A binder gains by covering nonpolar surface, but pays for every charged or polar group that it strips of water and leaves without a partner. The site considered here, on a heme-binding protein from an unclassified Bradyrhizobium, poses both problems at once: its helices, strands and loops set leucine, valine and proline among arginine, lysine and glutamate. The binder is a 113-residue nanobody. All structures are computer models, and all binding outcomes are predictions drawn from them, not measurements.

The target, possibly one domain of a larger protein: MSEQTRPLAYGVPITLSRAKELAGTAVNEATRRGWTFSIAITDPNGDLVYLERMDDTHLASWMIAIEKARTAARFRRPTKAFFDLVEAGRVYITTLTPGLVAVPGGVPIVEDGKIIGAIGTSGGTGEQDEIVALSAVASLT

The starting nanobody: QVQLVESGGGLVQPGRSLRLSCAASGYNLLYQELAWYRQAPGKQRELVASIDWQGITKYADSVKGRFTISRDNGKNTVYLQMNSLKPEDTAVYYCNVKKLDYWGQGTQVTVSS

Residues are numbered sequentially along each chain, not by an antibody scheme. Each candidate is made from the best design so far, called the incumbent, and compared with it. Changes are always in the binder.

## Candidate 1: Y31F/I56N

In the presence of Y31F/I56N, predicted binding to the target appears unaffected. The binder's Tyr31, in CDR1, lies against a nonpolar patch formed by target Pro78, Val107, Pro108 and Val110. Phenylalanine covers the same patch, which suggests that the ring matters more than its hydroxyl. Position 56, in CDR2, makes no lasting contact as either isoleucine or asparagine. The starting design remains the incumbent.

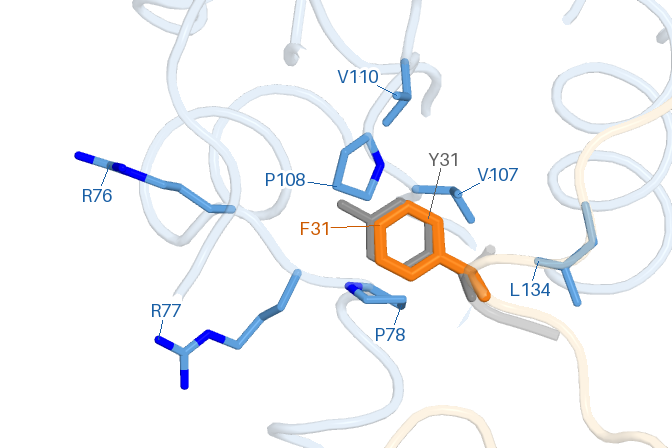
Y31F beside target Pro78, Val107, Pro108 and Val110, with the old side chain gray, the new one orange and target residues blue. In every panel, a dashed line is a polar contact in that particular model; only those that persist from model to model count as bonds in the text.

## Candidate 2: G55L

G55L is expected to leave affinity for the target intact. Gly55 of CDR2 only grazes the target's Met1, whereas leucine reaches Thr5. The added contact lies near the end of the target chain and may bury too little surface to matter. The change is not kept.

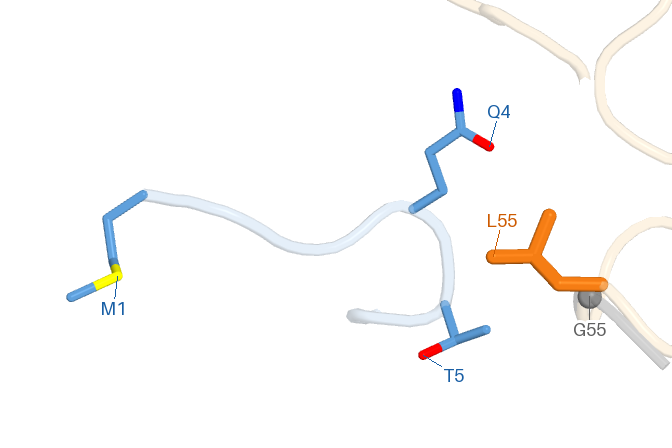
G55L with target Met1, Gln4 and Thr5.

## Candidate 3: G26S

Relative to the incumbent, G26S seems to leave modeled complex formation unaffected. Gly26 of CDR1 brushes target Ala138 and Thr141, and serine brushes only Thr141. A small polar group at this rim can probably stay hydrated at little cost or benefit. Glycine stays.

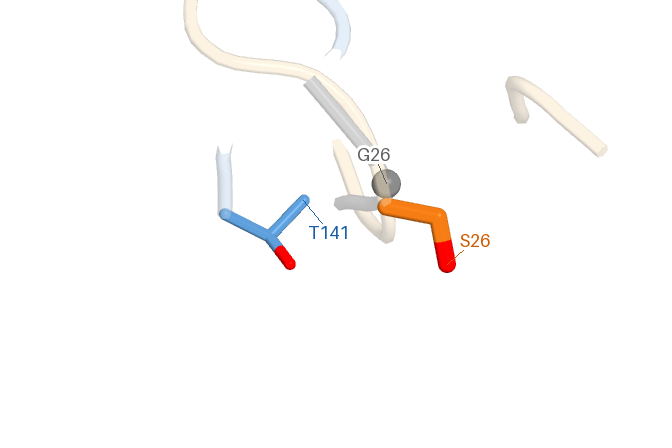
G26S with target Thr141.

## Candidate 4: K99L

Predicted binding after K99L is on par with that of the incumbent. Lys99 of CDR3 forms salt bridges with target Glu127 and Glu130 and rests against Leu134. Leucine gives up these interactions and instead lies against both glutamates and Ile131. Exposed salt bridges often yield little net energy, because water solvates the separate charges well, so nonpolar contact may be an even trade. Lysine is retained.

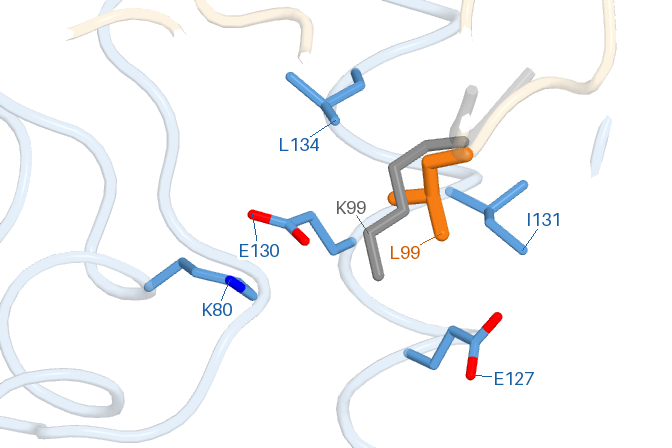
K99L with target Lys80, Glu127, Glu130, Ile131 and Leu134.

## Candidate 5: Q54Y/G55V

Once Q54Y/G55V is made, the binder is predicted to grip the target far more loosely than the incumbent does. Neither Gln54 nor Gly55 of CDR2 has substantial contact to lose, and the candidate's placement is too uncertain for new contacts to be read. Leucine was tolerated at 55, so the loss of glycine alone is an unlikely cause. Valine's branching next to the backbone, or tyrosine's bulk, may disturb the loop. Both changes are discarded.

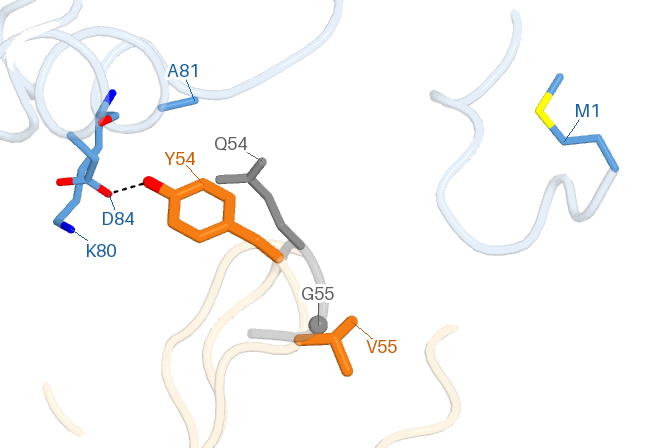
Q54Y/G55V with target Met1, Lys80, Ala81 and Asp84.

## Candidate 6: Y27V

In the presence of Y27V, predicted binding appears enhanced. Tyr27 of CDR1 rests against target Ala138, while valine only skims Ala138 and Thr141. Elsewhere, the binder's Leu100 loses contact with target Ile131. These contacts do not explain the gain, though a smaller residue might let CDR1 settle more comfortably. This candidate becomes the incumbent.

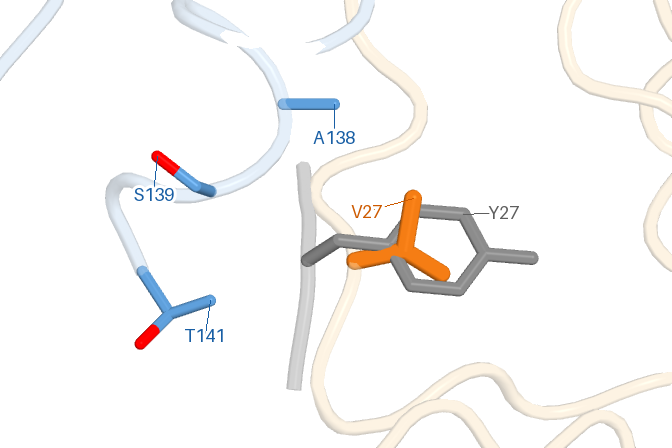
Y27V with target Ala138, Ser139 and Thr141.

## Candidate 7: Y31W/Q32M

Y31W/Q32M is expected to raise affinity for the target. Tryptophan keeps the tyrosine's contacts with target Pro78, Val107, Pro108 and Val110, extends to Arg77, and forms a hydrogen bond to the backbone of Pro108. An indole suits such a surface, offering a broad nonpolar face with an NH donor on its edge.

Next door in CDR1, methionine replaces a polar amide against target Leu134 and also reaches Ala138. Both changes are chemically plausible sources of the gain, and neither can be credited separately. Both join Val27 in the new incumbent.

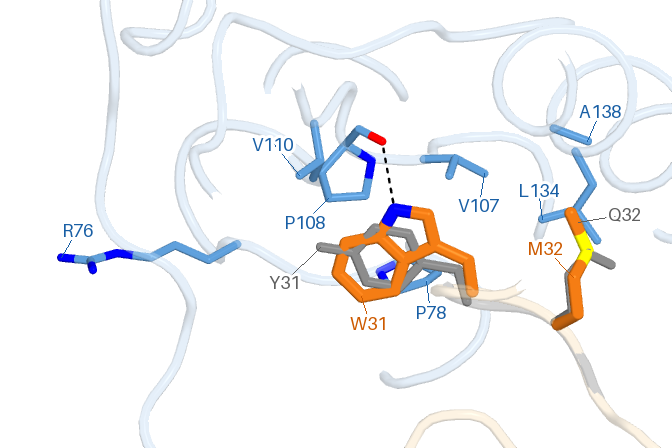
Y31W/Q32M with target Pro78, Val107, Pro108, Val110, Leu134 and Ala138.

## Candidate 8: K99L

Relative to the new incumbent, K99L seems to leave predicted complex formation unaffected. Lys99 now touches target Ile131 and Leu134 while pairing with Glu127 and Glu130. Leucine again contacts the glutamates and Ile131, and the neighboring binder residue Leu100 loses target Ser135. The same result in two backgrounds suggests that the positive charge is dispensable. The incumbent stands.

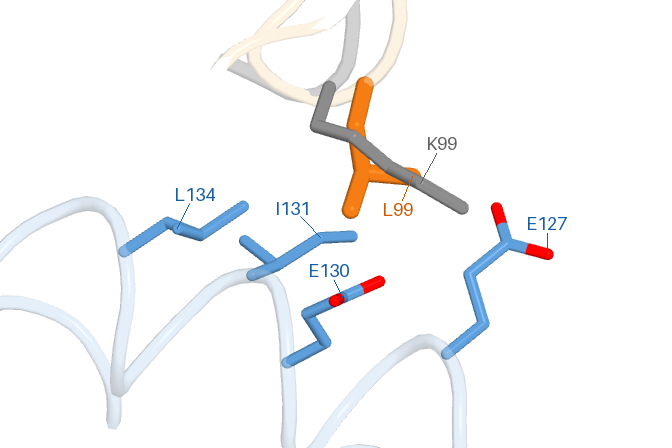
K99L with target Glu127, Glu130, Ile131 and Leu134.

## Candidate 9: L30A/W31S

Predicted binding after L30A/W31S is far worse than that of the incumbent. Alanine at 30 still touches target Val110, and serine at 31 still hydrogen-bonds to the Pro108 backbone, but all the packing supplied by the indole is gone. The binder shifts: its Trp53 meets target Arg76, and its Lys99 parts from Glu127.

The hydrogen bond evidently cannot sustain the interface when both side chains shrink. Loss of the ring is the likeliest cause, although L30A may contribute. Leu30 and Trp31 stay.

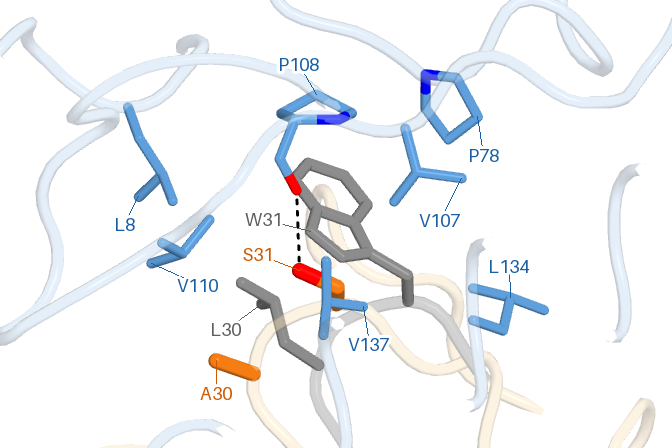
L30A/W31S with target Leu8, Pro78, Val107, Pro108, Val110, Leu134 and Val137.

## Candidate 10: L30R

Once L30R is made, the binder is expected to grip the target about as tightly as the incumbent does. Leu30 of CDR1 contacts target Val110, whereas arginine lies against Leu8. Its long aliphatic stem may supply comparable packing while the charged tip stays in water. Leucine is therefore not uniquely suited here, but with no gain the change is dropped.

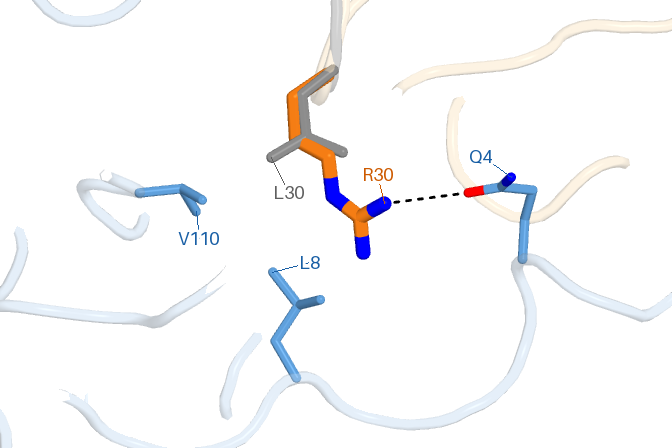
L30R with target Gln4, Leu8 and Val110.

## Candidate 11: M32L

In the presence of M32L, modeled binding appears enhanced. Methionine spans target Leu134 and Ala138, while leucine contacts only Leu134. The binder's Lys99 also loses its salt bridge to target Glu127. The advantage thus does not come from more partners. Leucine may fit Leu134 more closely, and it has less flexibility to surrender on binding. This candidate becomes the incumbent.

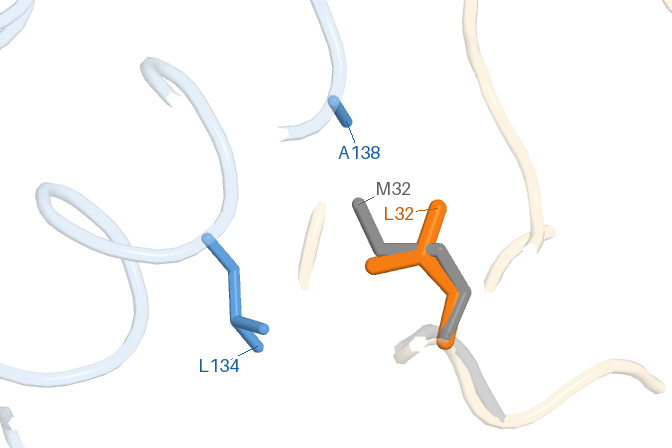
M32L with target Leu134 and Ala138.

## Candidate 12: G26Q

G26Q is expected to leave affinity for the target intact. Glutamine, like glycine, makes only glancing contact with target Ala138 and Thr141. As with serine, the added polar group finds no firm partner, consistent with a position at the edge of the interface. The incumbent keeps Gly26.

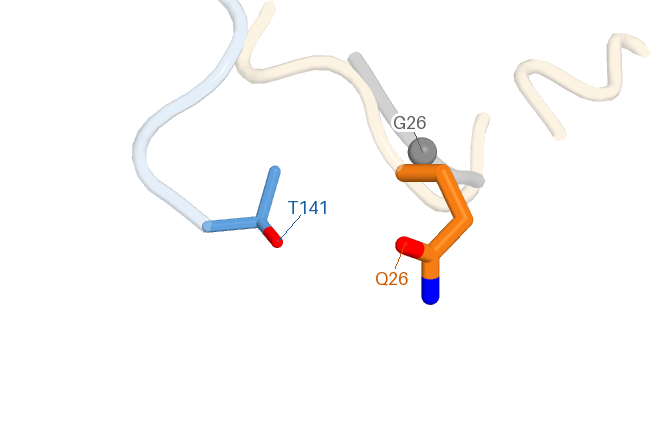
G26Q with target Thr141.

## Candidate 13: W53N

Relative to the incumbent, W53N seems to leave predicted complex formation unaffected. Trp53 of CDR2 lies against target Arg77 and Pro78, while asparagine merely brushes Pro78. The binder's Val27 meanwhile settles against target Ala138. Either this compensates, or the ring at 53 contributes little despite its size. A visible contact need not be an energetically important one. Trp53 is retained.

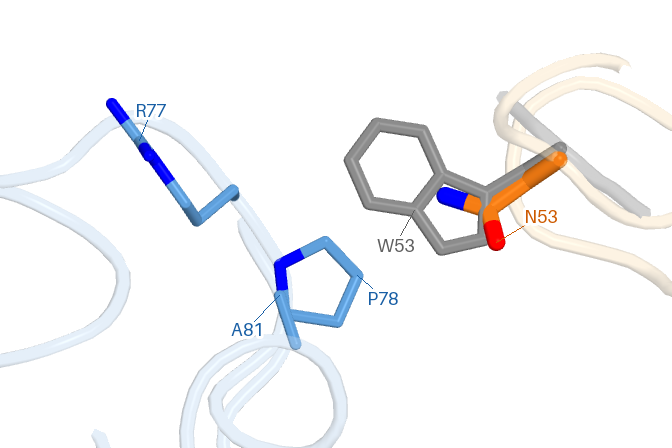
W53N with target Arg77, Pro78 and Ala81.

## Candidate 14: G26E/L100Y

Predicted binding after G26E/L100Y is far worse than that of the incumbent. Glutamate at 26 only grazes target Thr141. In the incumbent, Leu100 of CDR3 sits against target Ile131, Leu134 and Ser135. Tyrosine keeps only Ile131, adding a hydrogen bond to its backbone. The binder's Trp31 gains target Leu134, while its Lys99 loses both the salt bridge to target Glu130 and an unfavorable proximity to target Lys80.

Because position 26 accepted serine and glutamine, suspicion falls on the tyrosine, whose long, flat ring may fit this helix poorly. A penalty from the new charge at 26 cannot be excluded. Neither change is kept.

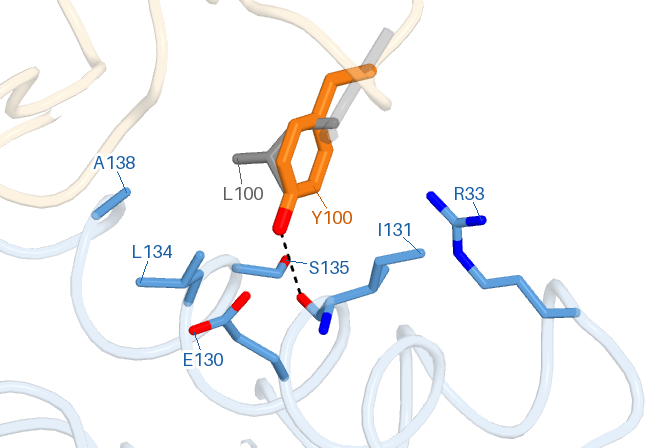
L100Y with target Glu130, Ile131, Leu134, Ser135 and Ala138.

## Candidate 15: V27F/N28F

Once V27F/N28F is made, the binder is predicted to grip the target more loosely than the incumbent does. Phe27 rests against target Ala138, as the original tyrosine did. Phe28 preserves the backbone-to-backbone hydrogen bond between Asn28 and target Ala138, but its packing moves from Ala138 to Thr141. The binder's Trp31 also gains target Leu8.

The result agrees with the earlier preference for valine over an aromatic ring at 27, although the bulk at 28 could also be responsible. The incumbent stands.

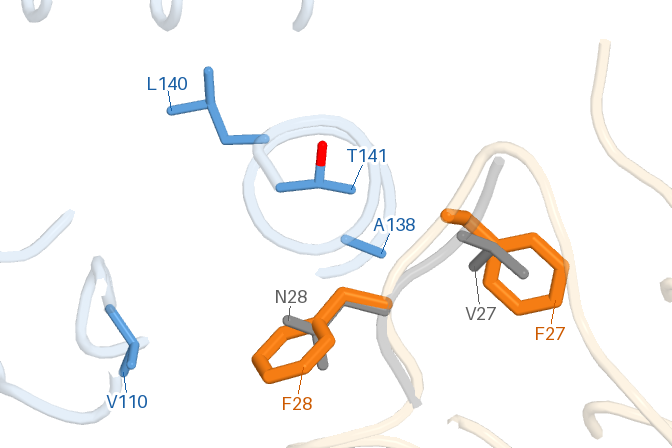
V27F/N28F with target Val110, Ala138, Leu140 and Thr141.

## Candidate 16: N28I/L100E

In the presence of N28I/L100E, predicted binding appears greatly diminished. Isoleucine at 28 preserves both the backbone hydrogen bond and the packing with target Ala138. Glutamate at 100 touches and hydrogen-bonds to target Ser135, but abandons Ile131 and Leu134 and approaches the like charge of target Glu29. The binder's Val27 and Leu32 gain target Ala138, and its Lys99 moves away from target Lys80, without rescuing the candidate.

Lost nonpolar contact and charge repulsion make L100E the likelier cause, though it is not tested alone. Both changes are discarded.

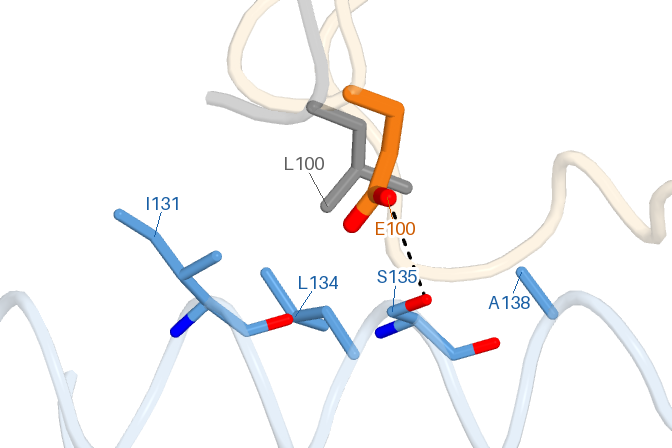
L100E with target Ile131, Leu134, Ser135 and Ala138.

## The resulting design

The best design overall is candidate 11, which differs from the start by Y27V/Y31W/Q32L, all in CDR1. It is predicted to bind far better than the starting nanobody, and its interface is modeled with confidence.

Its sequence: QVQLVESGGGLVQPGRSLRLSCAASGVNLLWLELAWYRQAPGKQRELVASIDWQGITKYADSVKGRFTISRDNGKNTVYLQMNSLKPEDTAVYYCNVKKLDYWGQGTQVTVSS

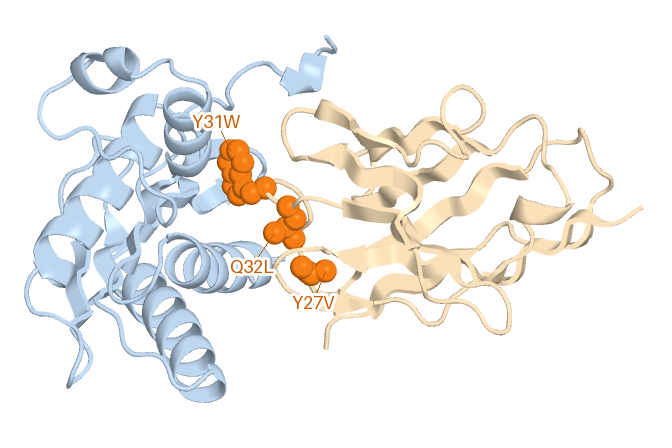
The final complex, with the target pale blue, the binder pale orange and the side chains that differ from the start as orange spheres.

The predictions favor a binder that covers two nonpolar areas of this target. The patch of Pro78, Val107, Pro108 and Val110 takes an aromatic ring at binder position 31, with tryptophan also supplying a hydrogen bond to the Pro108 backbone. The helix bearing Ile131, Leu134 and Ser135 takes aliphatic side chains, with leucine favored at binder positions 32 and 100. Beside target Ala138, the models prefer a compact valine at binder position 27, while Asn28 provides a backbone hydrogen bond.

Binder positions 26, 30, 53 and 99 each accept quite different side chains with little predicted effect, and the salt bridges from Lys99 appear replaceable. The changes to avoid, with the caution that most occurred in pairs, are shrinking 30 and 31 together, aromatic bulk at 27 and 28, tyrosine at 54 combined with valine at 55, and tyrosine or glutamate at 100. At this site, the predictions favor well-fitted nonpolar packing over a hydrogen bond gained at its expense.